User: What chemical problem does this site pose? The target is RsmD, the 16S rRNA guanine-966 N2-methyltransferase from Eubacteriales, and the binder is a 93-residue minibinder.
Target sequence: MRVISGSARGHKLKAPEGLTTRPTTDRIKESLFNIIAGDLYQCKFLDLFSGSGAMGIEALSRGADKAVFVDKDRKSISIINDNLKATRLDNKAQVLNCDVSTAVSKLKSLNEKFDIIFMDPPYNKGFVESTLTYIAKAGILADDGYIIAEQSQEDSIPQVQGLEVFRIKDYKITKMTFLCNNTNK
Starting binder: MSEEEKKILRKFLEVLKEVAEEDGGEGTFEDFAEALREKGFPDVFLDIIAEKNSYTVRLVDEDDEVLAEIELPRDKKRRFRRLAGLVEKMEKI

Reply: It mixes charge with grease. The target's Arg2, Arg9, Arg27, Arg62, Arg167 and Lys169 make the surface strongly basic, yet Ile4, Ile35, Ala37 and Tyr146 sit among them and offer nonpolar contact. A binder must cover the greasy spots without stranding the charges. The starting design does this with its second helix, its first two strands and the nearby loops. Both the shapes and the verdicts on binding here come from structure prediction; none has been measured.

User: Take L46Y with E51D. Does the pair sacrifice binding strength?

Reply: In the incumbent, Leu46 on strand 1 uses its backbone to hydrogen-bond target Glu30, and loop residue Glu51 only grazes target Tyr41. Yes, predicted strength is sacrificed, by a large margin, and the incumbent stays. The model finds no dependable placement for the mutant, so there are no new contacts to read. E51D keeps its charge, so the bulkier, more polar Tyr46 is the likelier culprit, though the two aren't separated.

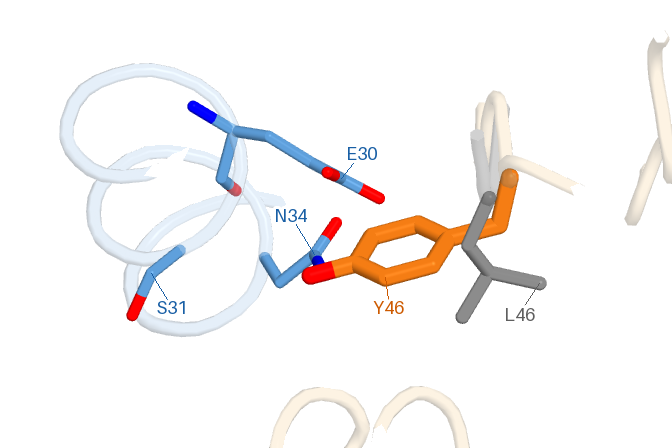
L46Y laid onto the earlier design's pose, with the old side chain gray, the new one orange and target residues Glu30, Ser31 and Asn34 blue. Dashes in these pictures mark polar contacts in a single prediction; the text counts only contacts that most of the models share.

User: Does R74L with R78A do anything to binding at all?

Reply: Both are loop residues. The Arg74 side chain hydrogen-bonds the backbone of target Gly38, while Arg78 just brushes target Asp39. Yes, the changes are predicted to weaken binding greatly, so neither is kept. Again no trustworthy pose emerges. A plausible reason is that leucine cannot make the hydrogen bond arginine made.

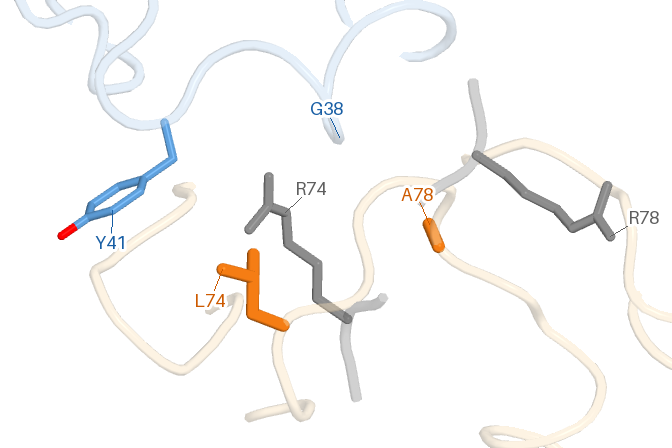
R74L and R78A beside target residues Gly38 and Tyr41.

User: Where does the mutant with D47G and V60M land relative to the incumbent?

Reply: Asp47, on strand 1, hydrogen-bonds target Ser5 and forms a salt bridge with target Arg9. Val60, on strand 2, lightly touches Arg9. The mutant is predicted to land above the incumbent, and both changes carry forward. Gly47 now merely grazes Ser5, but Met60 lies against target Ile4 and Arg9, and binder Asp64 gains contact with target Arg2. Methionine's longer nonpolar side chain may repay the lost salt bridge.

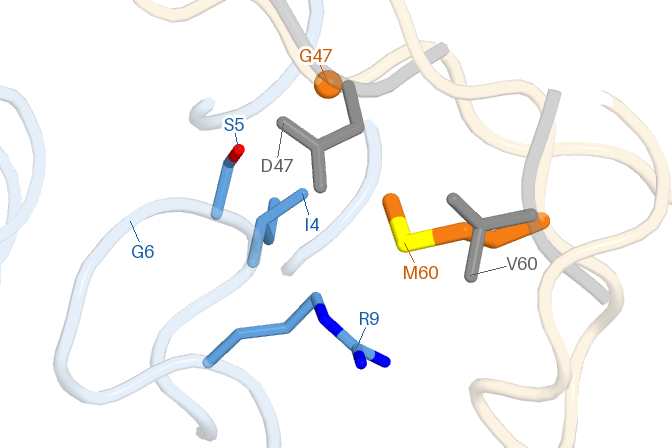
D47G and V60M near target residues Ile4, Ser5, Gly6 and Arg9.

User: If A33Y and F45M were the only differences from the incumbent, would binding remain the same?

Reply: Ala33, on helix 2, skims target Glu30 and Asn34. Phe45, on strand 1, covers target Ile4, Asp26, Arg27 and Glu30. No, predicted binding would decrease, so the incumbent stands. Tyr33 gains contact with target Ser31, but Met45 loses Asp26, and binder Glu30 loses its hydrogen bond to Ser31. Losing the flat aromatic ring at 45 may matter, though A33Y could share the blame.

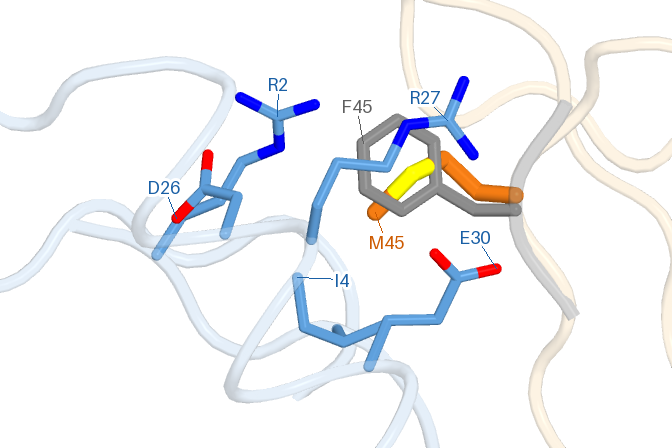
F45M against target residues Arg2, Ile4, Asp26, Arg27 and Glu30.

User: Does the mutant with E34L, I48Q and Y55K hold on to the target more tightly?

Reply: Glu34, on helix 2, has no steady contact. On the strands, Ile48 packs against target Ala37 and hydrogen-bonds Arg62 through its backbone, and Tyr55 covers target Gly38. Seemingly not; the predicted grip loosens badly, and all three changes are dropped. No reliable pose is available to show what replaces those contacts. Putting polar Gln48 and charged Lys55 where nonpolar surface was buried is a likely cost, but the three changes can't be untangled.

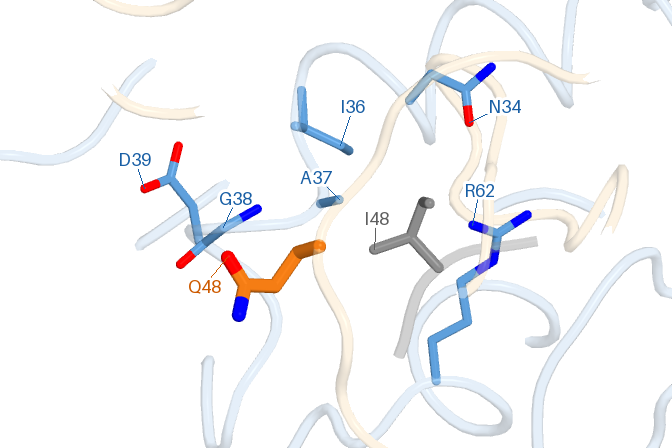
I48Q laid onto the earlier design's pose, near target residues Asn34, Ala37, Gly38 and Arg62.

User: Does F45L with I48S sacrifice binding strength?

Reply: These are the same two strand 1 positions: Phe45 over Ile4, Asp26, Arg27 and Glu30 of the target, Ile48 against its Ala37. Yes, much of the predicted strength is sacrificed, and the incumbent remains. Leu45 keeps only Glu30, and Ser48 swaps its old contacts for a backbone hydrogen bond to Ser5. Binder Ile49 and Arg74 also lose target contacts. The likely reason is too little nonpolar cover from two smaller side chains.

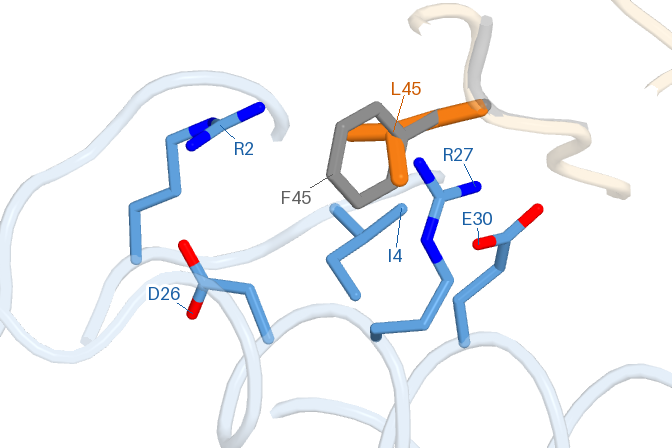
F45L against target residues Arg2, Ile4, Asp26, Arg27 and Glu30.

User: Does the trio T28I, A50F and D61R do anything to binding at all?

Reply: Loop residue Thr28 has no steady contact, Ala50 on strand 1 packs on target Gly38, and loop residue Asp61 grazes target Arg2. Yes, it is predicted to weaken binding greatly, so nothing carries over. Phe50 does reach Ala37 as well as Gly38, but binder Phe29, Tyr55 and Asp64 each lose a target contact. Phe50 may crowd its neighbors; D61R, which sets like charges near each other, can't be excluded.

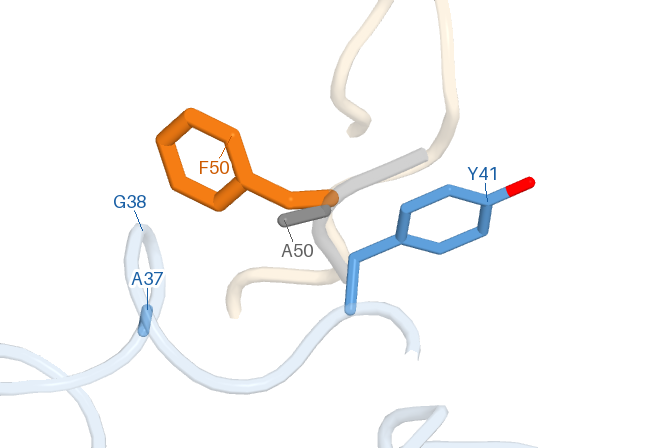
A50F beside target residues Ala37, Gly38 and Tyr41.

User: Where does the mutant with E14A, F45W and A84P land relative to the incumbent?

Reply: Glu14 and Ala84, on helices 1 and 3, don't touch the target steadily; Phe45 has the contacts already described. The mutant is predicted to land above the incumbent, and all three changes are kept. Trp45 holds every contact Phe45 had and adds target Arg2. A larger aromatic surface is a reasonable explanation, although the two distant changes might contribute in ways the contacts don't show.

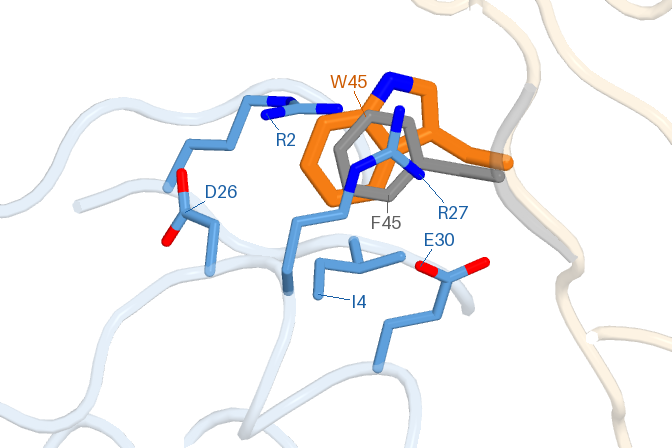
F45W among target residues Arg2, Ile4, Asp26, Arg27 and Glu30.

User: If E30D, E34Q and R37Q were the only differences from the incumbent, would binding remain the same?

Reply: All three sit on helix 2. Binder Glu30 hydrogen-bonds target Ser31 and Asn34, Glu34 now forms a salt bridge with target Lys169, and Arg37 pairs with target Glu30 despite lying near Arg27. No, predicted binding would decrease, and the incumbent stays. Asp30 loses Asn34 but picks up Lys169; Gln34 has no steady contact, and Gln37 barely reaches Arg27. The neutral glutamines can't form the salt bridges their predecessors did, which may be the cost.

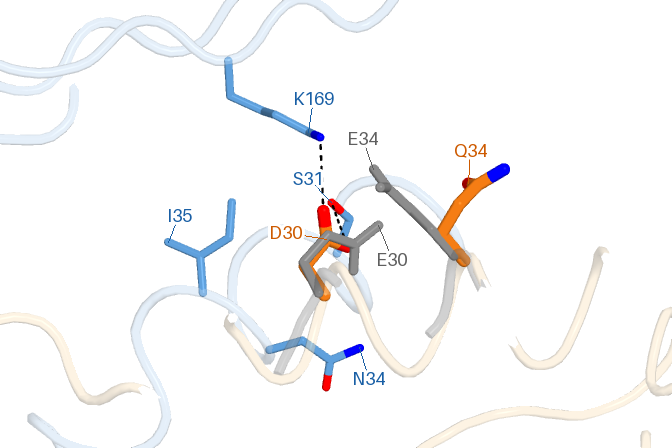
E30D and E34Q near target residues Ser31, Asn34, Ile35 and Lys169.

User: Does the mutant with F29M, K52V and R79M hold on to the target more tightly?

Reply: Phe29, on helix 2, packs against target Asn34 and Ala37. In the loops, Lys52 lies on target Tyr41 and Arg79 skims Cys180. Seemingly not; the predicted grip loosens greatly, so the changes are discarded. Met29 loses Ala37, Val52 still covers Tyr41, and Met79 touches nothing steadily. Binder Trp45 also loses Arg2. Phe29's lost aromatic bulk is a candidate cause, but nothing here isolates it.

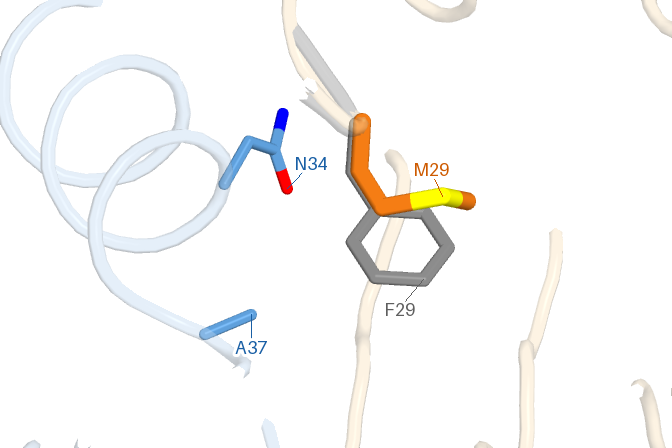
F29M beside target residues Asn34 and Ala37.

User: Does A50R with R74F sacrifice binding strength?

Reply: Ala50 makes only light contacts, including target Ala37 and Gly38, while Arg74 still hydrogen-bonds Gly38's backbone. No, predicted strength is about the same, and the incumbent is retained. Arg50 now makes a side-chain hydrogen bond to that Gly38 backbone and packs on Tyr41, while Phe74 just grazes Gly38. One arginine seems to stand in for the other.

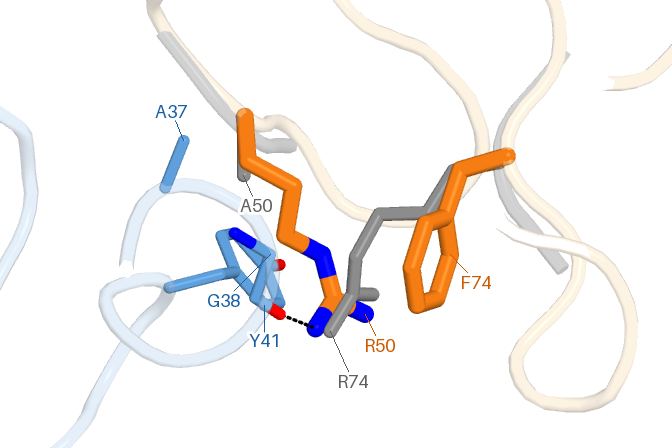
A50R and R74F around target residues Ala37, Gly38 and Tyr41.

User: Does the set F29L, D64E and R74K do anything to binding at all?

Reply: Phe29 packs on target Asn34 and Ala37, Arg74 bonds to Gly38, and loop residue Asp64 forms a salt bridge with target Arg2 and a backbone hydrogen bond to Arg9. Yes, it is predicted to weaken binding greatly, and the incumbent holds. Glu64 keeps all of Asp64's contacts, but Leu29 loses Asn34 and Lys74 loses the Gly38 hydrogen bond. Either loss could matter; keeping the positive charge at 74 evidently doesn't keep the bond.

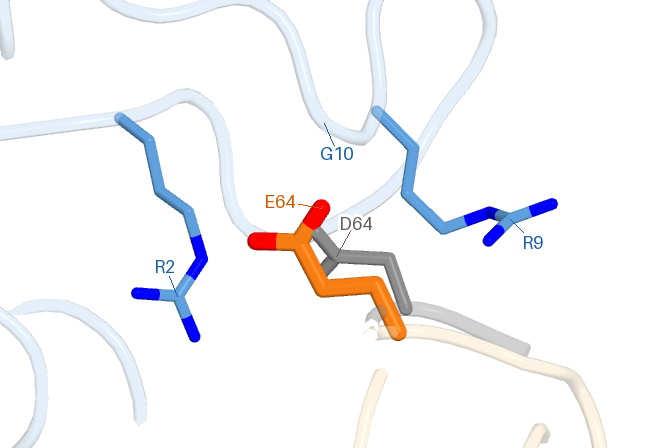
D64E near target residues Arg2, Arg9 and Gly10.

User: Where does the mutant with V19A, R79N and L83H land relative to the incumbent?

Reply: Val19 on helix 1 and loop residue Leu83 have no steady contact, and Arg79 only grazes target Cys180. The mutant is predicted to land above the incumbent, so all three changes carry forward. Asn79 touches nothing steadily, and His83 lightly meets target Ile35 and Arg167. Elsewhere, binder Glu26 gains a salt bridge with Lys169, while Arg37 loses the one with target Glu30. These mixed contacts don't clearly explain the gain.

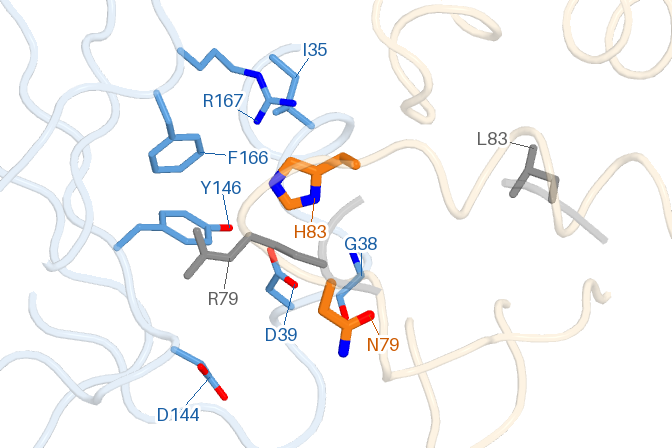
R79N and L83H near target residues Ile35, Asp39, Tyr146 and Arg167.

User: If V44I, I48V and A50M were the only differences from the incumbent, would binding remain the same?

Reply: Loop residue Val44 hydrogen-bonds target Arg27 through its backbone, Ile48 packs on Ala37, and Ala50 makes light contacts. No, predicted binding would decrease, and the incumbent stays. Ile44 and Val48 keep their contacts, and Met50 adds Ala37, Gly38 and Tyr41. But binder Tyr55 loses Gly38 and Glu26 loses Lys169. Extra bulk at 50 may be displacing neighbors, though the case isn't closed.

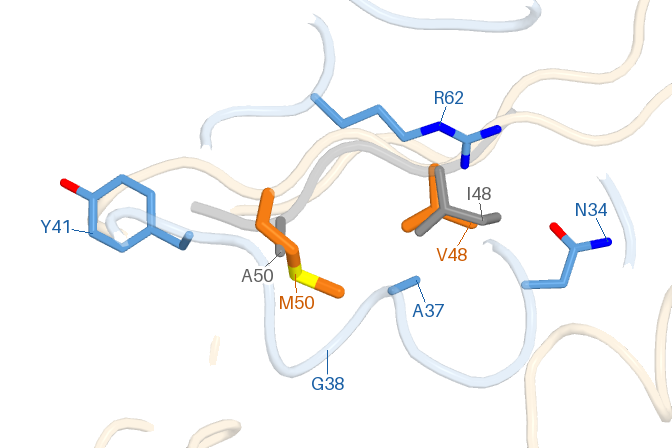
I48V and A50M among target residues Asn34, Ala37, Gly38, Tyr41 and Arg62.

User: Does the mutant with F41Y and K52E hold on to the target more tightly?

Reply: Loop residue Phe41 has no steady contact, and Lys52 packs on target Tyr41. Seemingly not; its predicted grip stays similar, and the incumbent is unchanged. Tyr41 of the binder still touches nothing steadily, and Glu52 still packs on the target's Tyr41. Glu26 loses Lys169, while Leu46 and Ile48 gain Asn34. Position 52 seems to tolerate either charge.

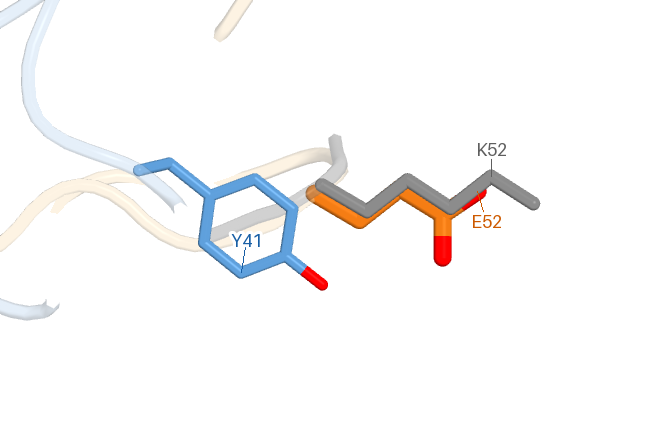
K52E beside target residue Tyr41.

User: Does the trio L46I, Y55F and F80L sacrifice binding strength?

Reply: Leu46 hydrogen-bonds target Glu30 through its backbone, Tyr55 packs on Gly38, and loop residue Phe80 covers target Asp144, Gly145 and Tyr146. Yes, predicted strength is sacrificed, and the incumbent stays. Ile46 and Phe55 keep those contacts, but Leu80 has none that are steady. Losing the aromatic ring at 80 is the likeliest cause, without being proven.

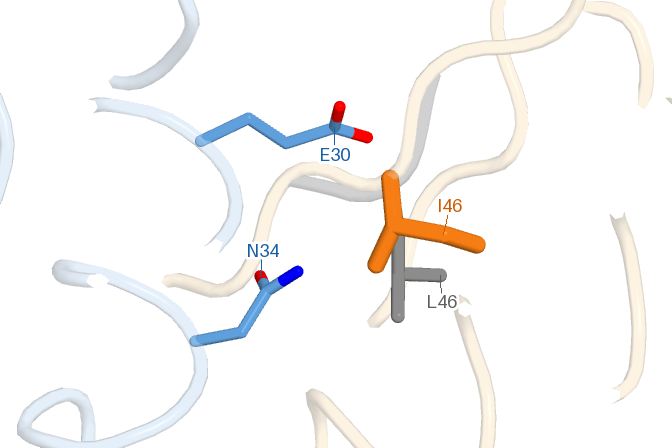
L46I near target residues Glu30 and Asn34.

User: Which design finishes as the best, and what does this target want from a binder?

Reply: The best is the mutant that brought in V19A, R79N and L83H, on top of D47G, V60M, E14A, F45W and A84P. It is predicted to bind far better than the start.
Final binder: MSEEEKKILRKFLAVLKEAAEEDGGEGTFEDFAEALREKGFPDVWLGIIAEKNSYTVRLMDEDDEVLAEIELPRDKKRNFRRHPGLVEKMEKI

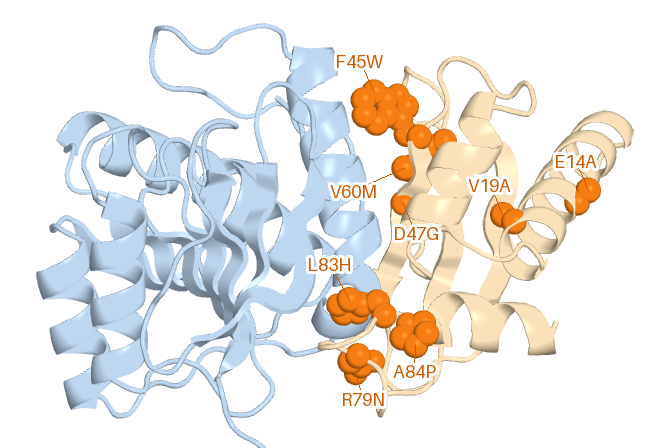
The whole final complex, with the target pale blue, the binder pale orange and the side chains that differ from the start as orange spheres.

The predictions favor broad nonpolar side chains at the center: tryptophan at 45, phenylalanine at 29 and 80, isoleucine at 48 and methionine at 60. Smaller or more polar replacements at 29, 45, 48 and 80 all appeared in weaker mutants, though always with companions. Leucine at 46 and tyrosine at 55 are also safest kept.

Around that core, they favor acids facing the target's basic residues: Glu30 and Glu34 toward Ser31 and Lys169, and Asp64 toward Arg2. Not every charge pair pays, since Asp47's salt bridge was lost in a mutant that improved. An arginine should reach the backbone of Gly38, normally from 74; leucine and lysine there came with large losses, and phenylalanine was tolerated only alongside Arg50.

Avoid greasy bulk at 50, where phenylalanine and methionine both came with losses, and avoid putting polar groups against Ala37. Position 52 is freer. Because most changes were predicted in groups, treat each of these as a lead to test singly.